# Mutating a nanobody against a YdhG-like protein

The target was a YdhG-like domain-containing protein from the Terrabacteria group.

Target sequence: MMAAPASVEEYLVALPERQRVALGMLRKTIKAAAPGVTEAISYGMPAFKLNGRFLVSYAAFRNHCSLFPASEAVREALGEELKPYFTGKGTIRFSADEPLPGALVKRIVQVRIEEIAARSRR

Starting nanobody, numbered sequentially: QVQLVESGGGLVQAGGSLRLSCAASGRFFYQYAMGWFRQAPGKEREFVAAINMDGGSTYYADSVKGRFTISRDNAKNTVYLQMNSLKPEDTAVYYCAAREPFGDDYSRTSLVDYWGQGTQVTVSS

Here is the predicted structure of the unmutated complex.
Amino acid sequence: MMAAPASVEEYLVALPERQRVALGMLRKTIKAAAPGVTEAISYGMPAFKLNGRFLVSYAAFRNHCSLFPASEAVREALGEELKPYFTGKGTIRFSADEPLPGALVKRIVQVRIEEIAARSRR
Amino acid sequence: QVQLVESGGGLVQAGGSLRLSCAASGRFFYQYAMGWFRQAPGKEREFVAAINMDGGSTYYADSVKGRFTISRDNAKNTVYLQMNSLKPEDTAVYYCAAREPFGDDYSRTSLVDYWGQGTQVTVSS
């Protein structure tokens, strides 16, 4: 496989089952938390946009999955709650076997929505 | 499931140049940040250079800035390291690396998902 996936479905179908299930659940949770999102492939990875702006992206890697971004706003709002999942800046990592709790994902998405809205008012 | 194969190493006189290539195969190459590390005998593997998925951002160890250039060609699934003004201190096995993007510490080896086999670069006086 030499080309980037053309769709989120193509990306997910190519994953090992555990990662496919975990990211499928994550995808559904984000959609529910942010009505009106659109989906695309960006940098070879699934991405959500809201009102033309980047909201979040996610991917499977060799031994883990990740949700992007762990922006400064996300880290400040949820830092203690996110500490088990942080690895450096910018990334929220989790195991396919220990997916991010749905409530946590919804809060991350809400913080991102507010962050995007704040930048639009400037 | 990314496989990385380095090439282009060899013996070169001080002041000379080499271009290393890293051919990547397997799924999801496009989602990885790519990098080069090196390991001299008796030393730990050290960071040389990194490049984000689209080639827009590059990072270098201080010891190679201005002399080495990392690049990638995603159509060919290949990463390059152009090494100019080579010094004997650059002698090492050079490793291609693939890691998760968007981090702030590209020098961490623990964050690398896949390594190549390495290619020897020897710079003679």
């Amino acid at each position: 496989m030499m080309a980037a996936p053309a769709s989120v479905e193509e990306y997910l179908v190519a994953l090992p089952e555990r990662q496919r299930v975990a990211l499928g659940m994550l995808r559904k949770t984000i959609k529910a938390a942010a009505p009106g999102v659109t989906e695309a492939i960006s940098y070879g990875m699934p991405a959500f946009k809201l009102n033309g702006r980047f909201l979040v992206s996610y991917a499977a890697f060799r031994n883990h999955c990740s949700l992007f971004p762990a922006s400064e706003a996300v880290r400040e709002a949820l830092g203690e709650e996110l500490k088990p999942y942080f690895t450096g800046k910018g990334t929220i990592r989790f195991s396919a076997d220990e997916p991010l709790p749905g409530a946590l994902v919804k809060r991350i998405v809400q913080v991102r929505i507010e962050e995007i809205a704040a930048r639009s008012r400037r | 499931q990314v496989q990385l194969v380095e090439s282009g190493g060899g013996l070169v006189q001080a002041g000379g140049s080499l271009r290393l290539s890293c051919a990547a195969s397997g799924r999801f190459f496009y989602q990885y940040a790519m990098g080069w590390f090196r390991q001299a005998p008796g030393k730990e593997r050290e960071f040389v250079a990194a490049i984000n998925m689209d080639g827009g951002s590059t990072y270098y160890a201080d010891s190679v800035k201005g002399r080495f250039t990392i690049s990638r060609d995603n159509a060919k699934n290949t990463v390059y390291l152009q090494m100019n003004s080579l010094k004997p201190e650059d002698t090492a096995v050079y490793y291609c690396a693939a890691r998760e993007p968007f981090g702030d510490d590209y020098s961490r080896t623990s964050l690398v998902d896949y390594w190549g086999q390495g290619t020897q670069v020897t710079v003679s006086s």

All structures and binding effects here are model predictions, and experiments might show otherwise.

1. The first candidate combined Y to F at position 30 (CDR1) with D to A at position 113 (CDR3). Y30 had touched target A3 and A4 and hydrogen-bonded to M2's backbone, while D113 had packed and hydrogen-bonded with target R62. The candidate was expected to be a much weaker binder than the starting design, which remained the incumbent. F30 lost its hydrogen bond but added target P5 and G44, and A113 kept only a backbone bond to R62. Either mutation could have been responsible.

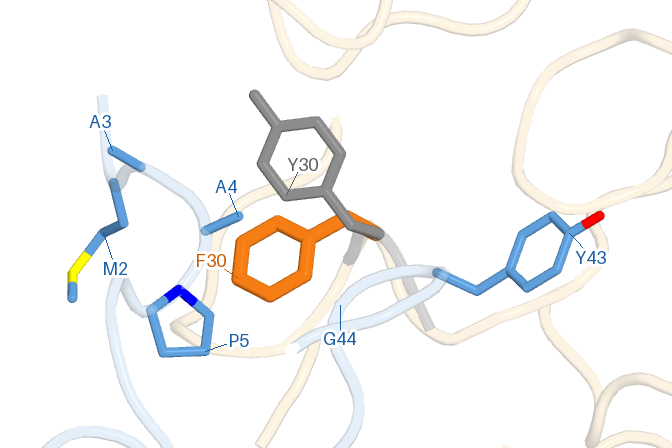
Y to F at position 30 near target M2, A3, A4, P5 and G44, with the old side chain gray, the new one orange and target residues blue. Here and below, any dashes link polar atoms that lie close in one sampled model; a bond that most other predictions lack is treated as absent in the text.

2. D113, the partner of target R62, was next changed to W alone. A much weaker binder was expected, and the incumbent stayed. No reliable pose emerged; the bulky, neutral ring may have been a poor substitute for a small acid beside arginine.

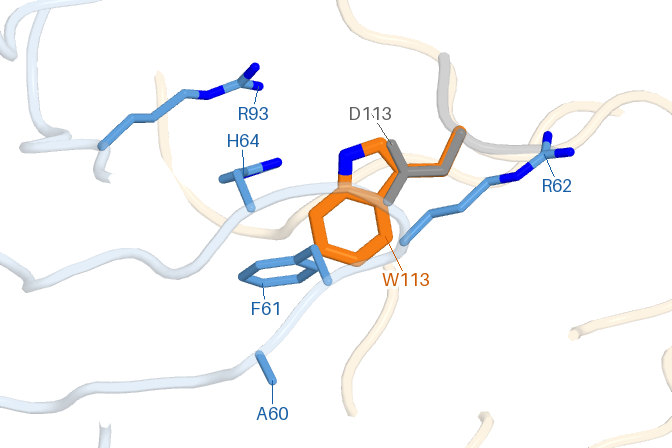
D to W at position 113, overlaid on the earlier pose near target F61, R62 and H64.

3. The mutation Y to W at position 114 altered another CDR3 residue resting against target R62. This candidate was expected to be a stronger binder and became the incumbent. W114 kept the contact, and its broader ring plausibly offered the arginine more surface. Binder R27 also gained packing against target M2 and E10.

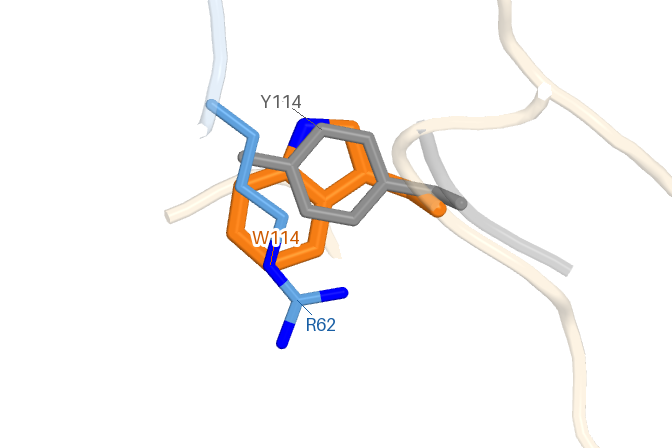
Y to W at position 114 beside target R62.

4. In CDR3, where the binder's ring lay against target F68, came F to Y at position 102. Expected binding was about the same, so F102 was retained. Tyrosine preserved the aromatic contact, and its hydroxyl apparently added little.

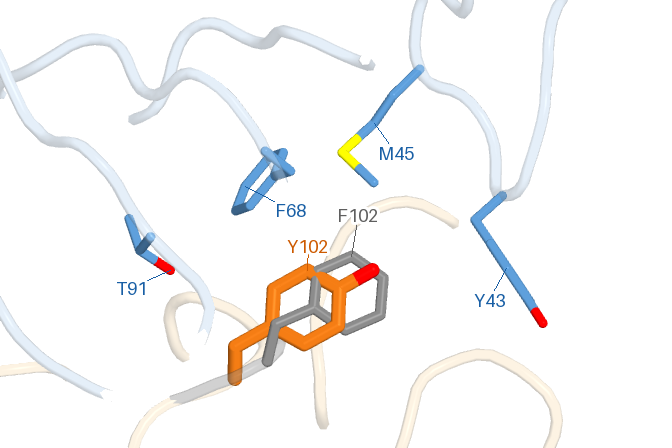
F to Y at position 102 near target Y43, M45, F68 and T91.

5. The mutation D to E at position 54 lengthened a CDR2 side chain that had packed and hydrogen-bonded with target Y43. The candidate was expected to be neither a stronger nor a weaker binder, and the incumbent stood. E54 only grazed Y43, suggesting that the original bond contributed little.

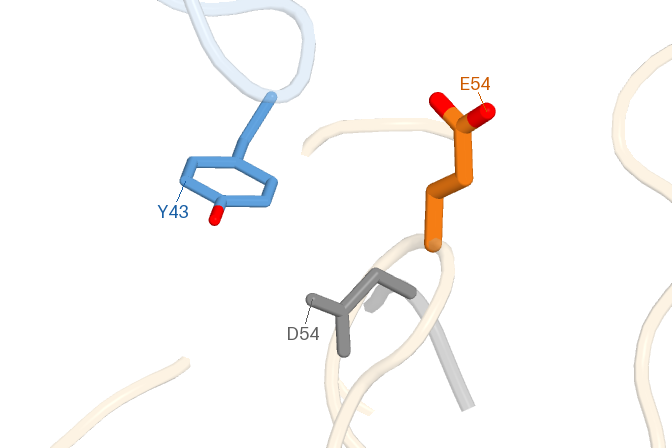
D to E at position 54 beside target Y43.

6. Next came Q to R at position 31 in CDR1. Q31 had hydrogen-bonded to target Y11 and the backbones of Y43 and A60, and packed against M45 and F61. The expectation was a far weaker binder, so Q31 stayed. The complex could not be modelled reliably. A longer, charged side chain probably could not fit this site and reproduce the amide's bonds.

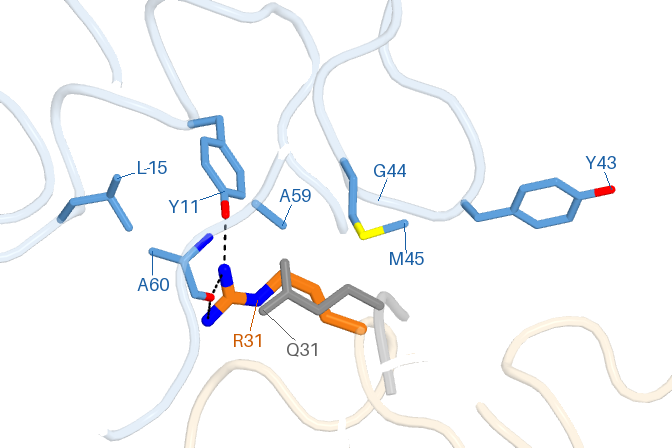
Q to R at position 31 near target Y11, Y43, M45 and A60.

7. This candidate paired F to G at position 102 with W to Y at position 114, residues that had contacted target F68 and R62, respectively. It was expected to be a weaker binder and was dropped. G102 lost F68 and merely brushed target K89, while Y114 still met R62. Losing the ring may have mattered, but undoing the earlier gain at 114 could also explain the decline.

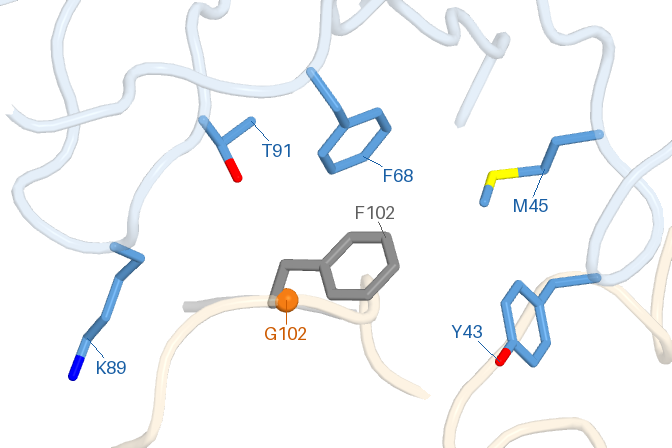
F to G at position 102 near target M45, F68 and K89.

8. The mutation E to Y at position 100 replaced a well-connected CDR3 residue. E100 had packed against target F61, H64 and F68, hydrogen-bonded to H64 and S66, and formed a salt bridge with R93. A far weaker binder was expected, leaving the incumbent in place. The pose became uncertain, probably because a large neutral ring could not replace the carboxylate in this polar network.

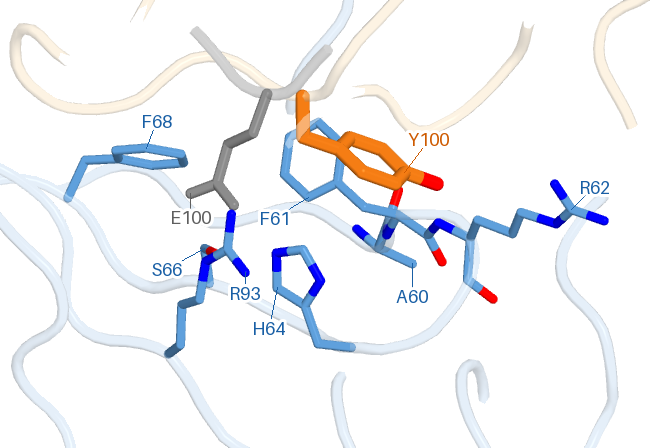
E to Y at position 100, overlaid on the earlier pose near target F61, H64, S66, F68 and R93.

9. With D to N at position 113, the acid that packed and hydrogen-bonded with target R62 became an amide of similar size. This candidate was expected to be a much weaker binder and was discarded. N113 kept the same contacts, so local geometry did not explain the drop, although distant binder R27 lost packing with target E10. Every replacement at 113 had removed the negative charge, suggesting that attraction to R62 mattered.

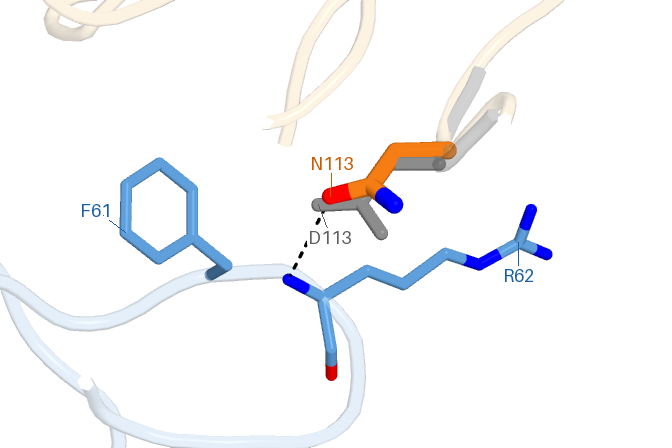
D to N at position 113 near target F61 and R62.

10. R to L at position 27 (CDR1) accompanied D to Y at position 104 (CDR3). R27 had packed against target M2 and E10 and formed a salt bridge with E10; D104 had only skimmed target G88 and K89. Together they were expected to give a far weaker binder, and neither was kept. Y104 packed against K89, but L27 lost E10 and hardly reached M2, and binder F28 lost target L15. The broken salt bridge was a plausible cause, though neither mutation was tested alone.

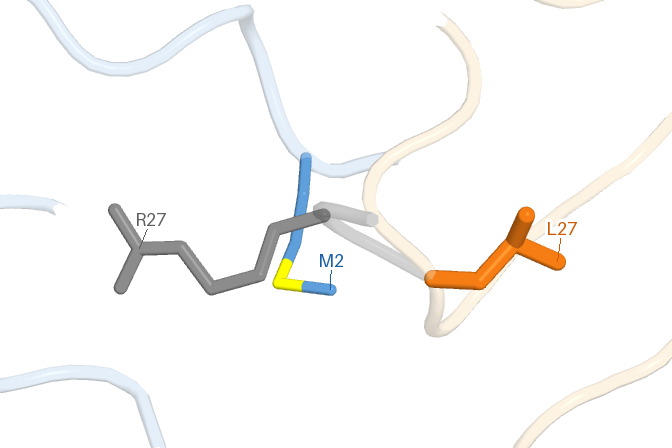
R to L at position 27 near target M2, with the old binder overlaid on the new pose.

11. The mutation Y to L at position 32 replaced a CDR1 ring that lay against target F61. The incumbent held, as the candidate was expected to be a much weaker binder. No dependable pose was found. Leucine, although hydrophobic, may have lacked the reach and flat face needed here.

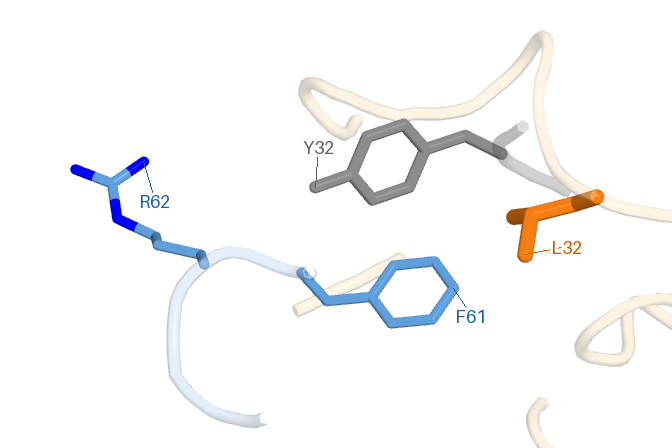
Y to L at position 32 near target F61 and R62.

12. Target F61 also contacted the CDR3 residue altered by P to I at position 101. A much weaker binder was expected, so proline was retained. The candidate's placement was uncertain; proline's constrained backbone may have shaped the loop and positioned its neighbors E100 and F102.

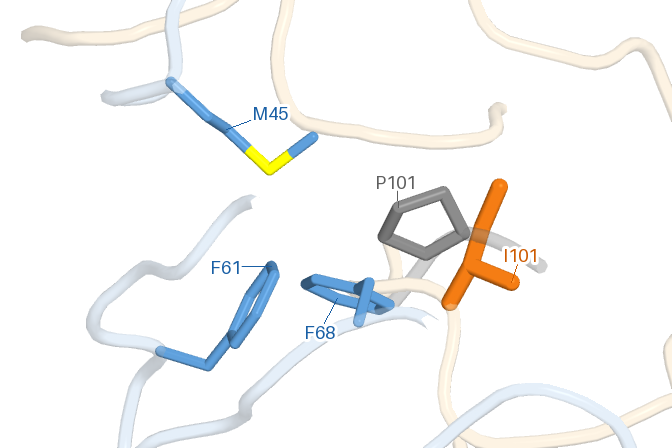
P to I at position 101, overlaid on the earlier pose near target M45, F61 and F68.

13. In the incumbent, Y30 packed against target A4, and this candidate carried Y to L at position 30. It was expected to be a stronger binder and took over as incumbent. L30 kept that contact, while binder R27 gained a hydrogen bond to the backbone of target A3. The smaller side chain may have let CDR1 settle better against the target's N-terminus.

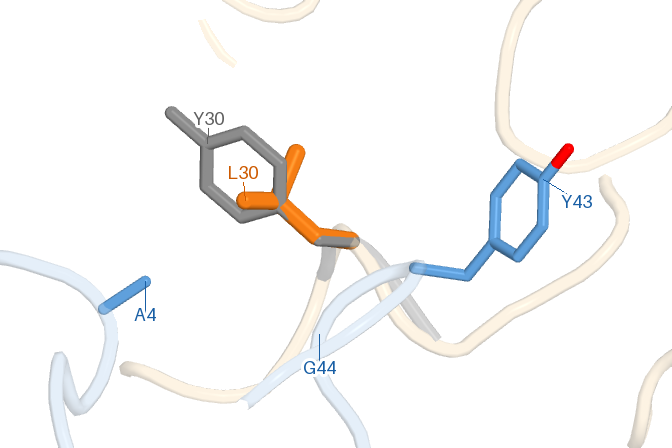
Y to L at position 30 near target A4, Y43 and G44.

14. Two CDR3 mutations came together, G to Q at position 103 and L to E at position 111. The old residues had made only glancing contact with target K89 and R93, respectively. A stronger binder was expected, and both mutations entered the incumbent. E111 formed a salt bridge with R93, while Q103 lightly touched target T87, G88, K89, T91 and R93. Binder F102 gained a backbone hydrogen bond with K89, though it and P101 lost target M45. The new charge pair plausibly helped, but the two contributions could not be separated.

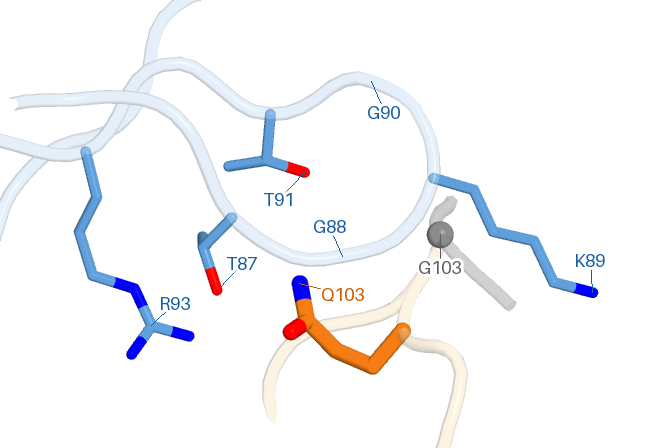
G to Q at position 103 near target T87, G88, K89, T91 and R93.

15. The mutation Y to F at position 59 removed a hydroxyl from a CDR2 residue with no lasting target contact. Expected binding was essentially unchanged, and Y59 stayed. F59 made no steady contact either, consistent with a position outside the interface.

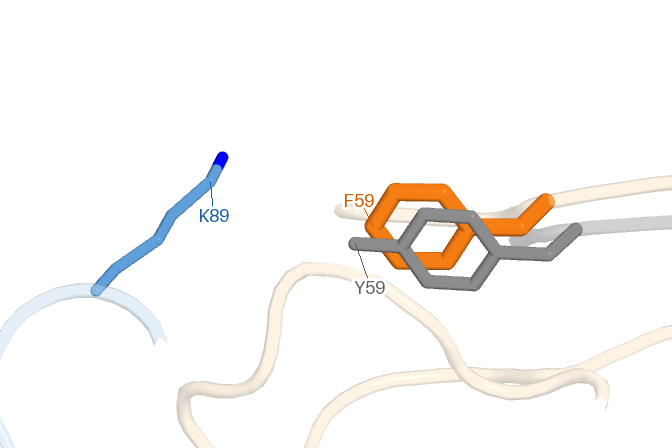
Y to F at position 59, shown with target K89.

16. In CDR1, G to R at position 26 added a side chain where the binder had just brushed target M2. The candidate was expected to be a weaker binder and was set aside. R26 packed against target M1, but binder R27 lost its bond to the backbone of target A3. Glycine's flexibility may have helped position that neighbor.

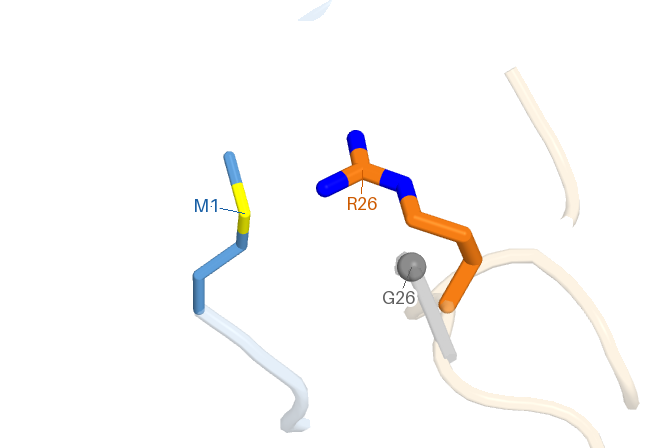
G to R at position 26 near target M1.

The best design carried Y to L at position 30, G to Q at position 103, L to E at position 111 and Y to W at position 114. It had a confidently modelled interface and was expected to be a much stronger binder than the starting nanobody.

Final sequence: QVQLVESGGGLVQAGGSLRLSCAASGRFFLQYAMGWFRQAPGKEREFVAAINMDGGSTYYADSVKGRFTISRDNAKNTVYLQMNSLKPEDTAVYYCAAREPFQDDYSRTSEVDWWGQGTQVTVSS

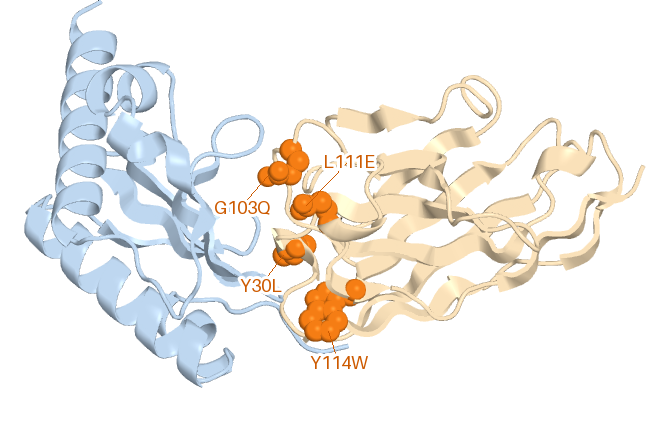
The final complex, with the target pale blue, the binder pale orange and side chains differing from the start as orange spheres.

The predictions favored acids facing the target's arginines: binder D113 at R62, and E100, probably aided by E111, at R93. Around target F61 they favored the binder's Q31 amide, Y32 ring and P101. Tryptophan suited binder position 114 against target R62, and either F or Y suited position 102 against target F68. Near the target's N-terminus they preferred leucine at binder position 30, glycine at 26 and, less certainly, arginine at 27 opposite target E10. Binder positions 54 and 59 tolerated conservative changes. The changes to avoid were neutralizing D113 or E100, lengthening Q31 to arginine, and substituting aliphatic side chains for Y32 or P101.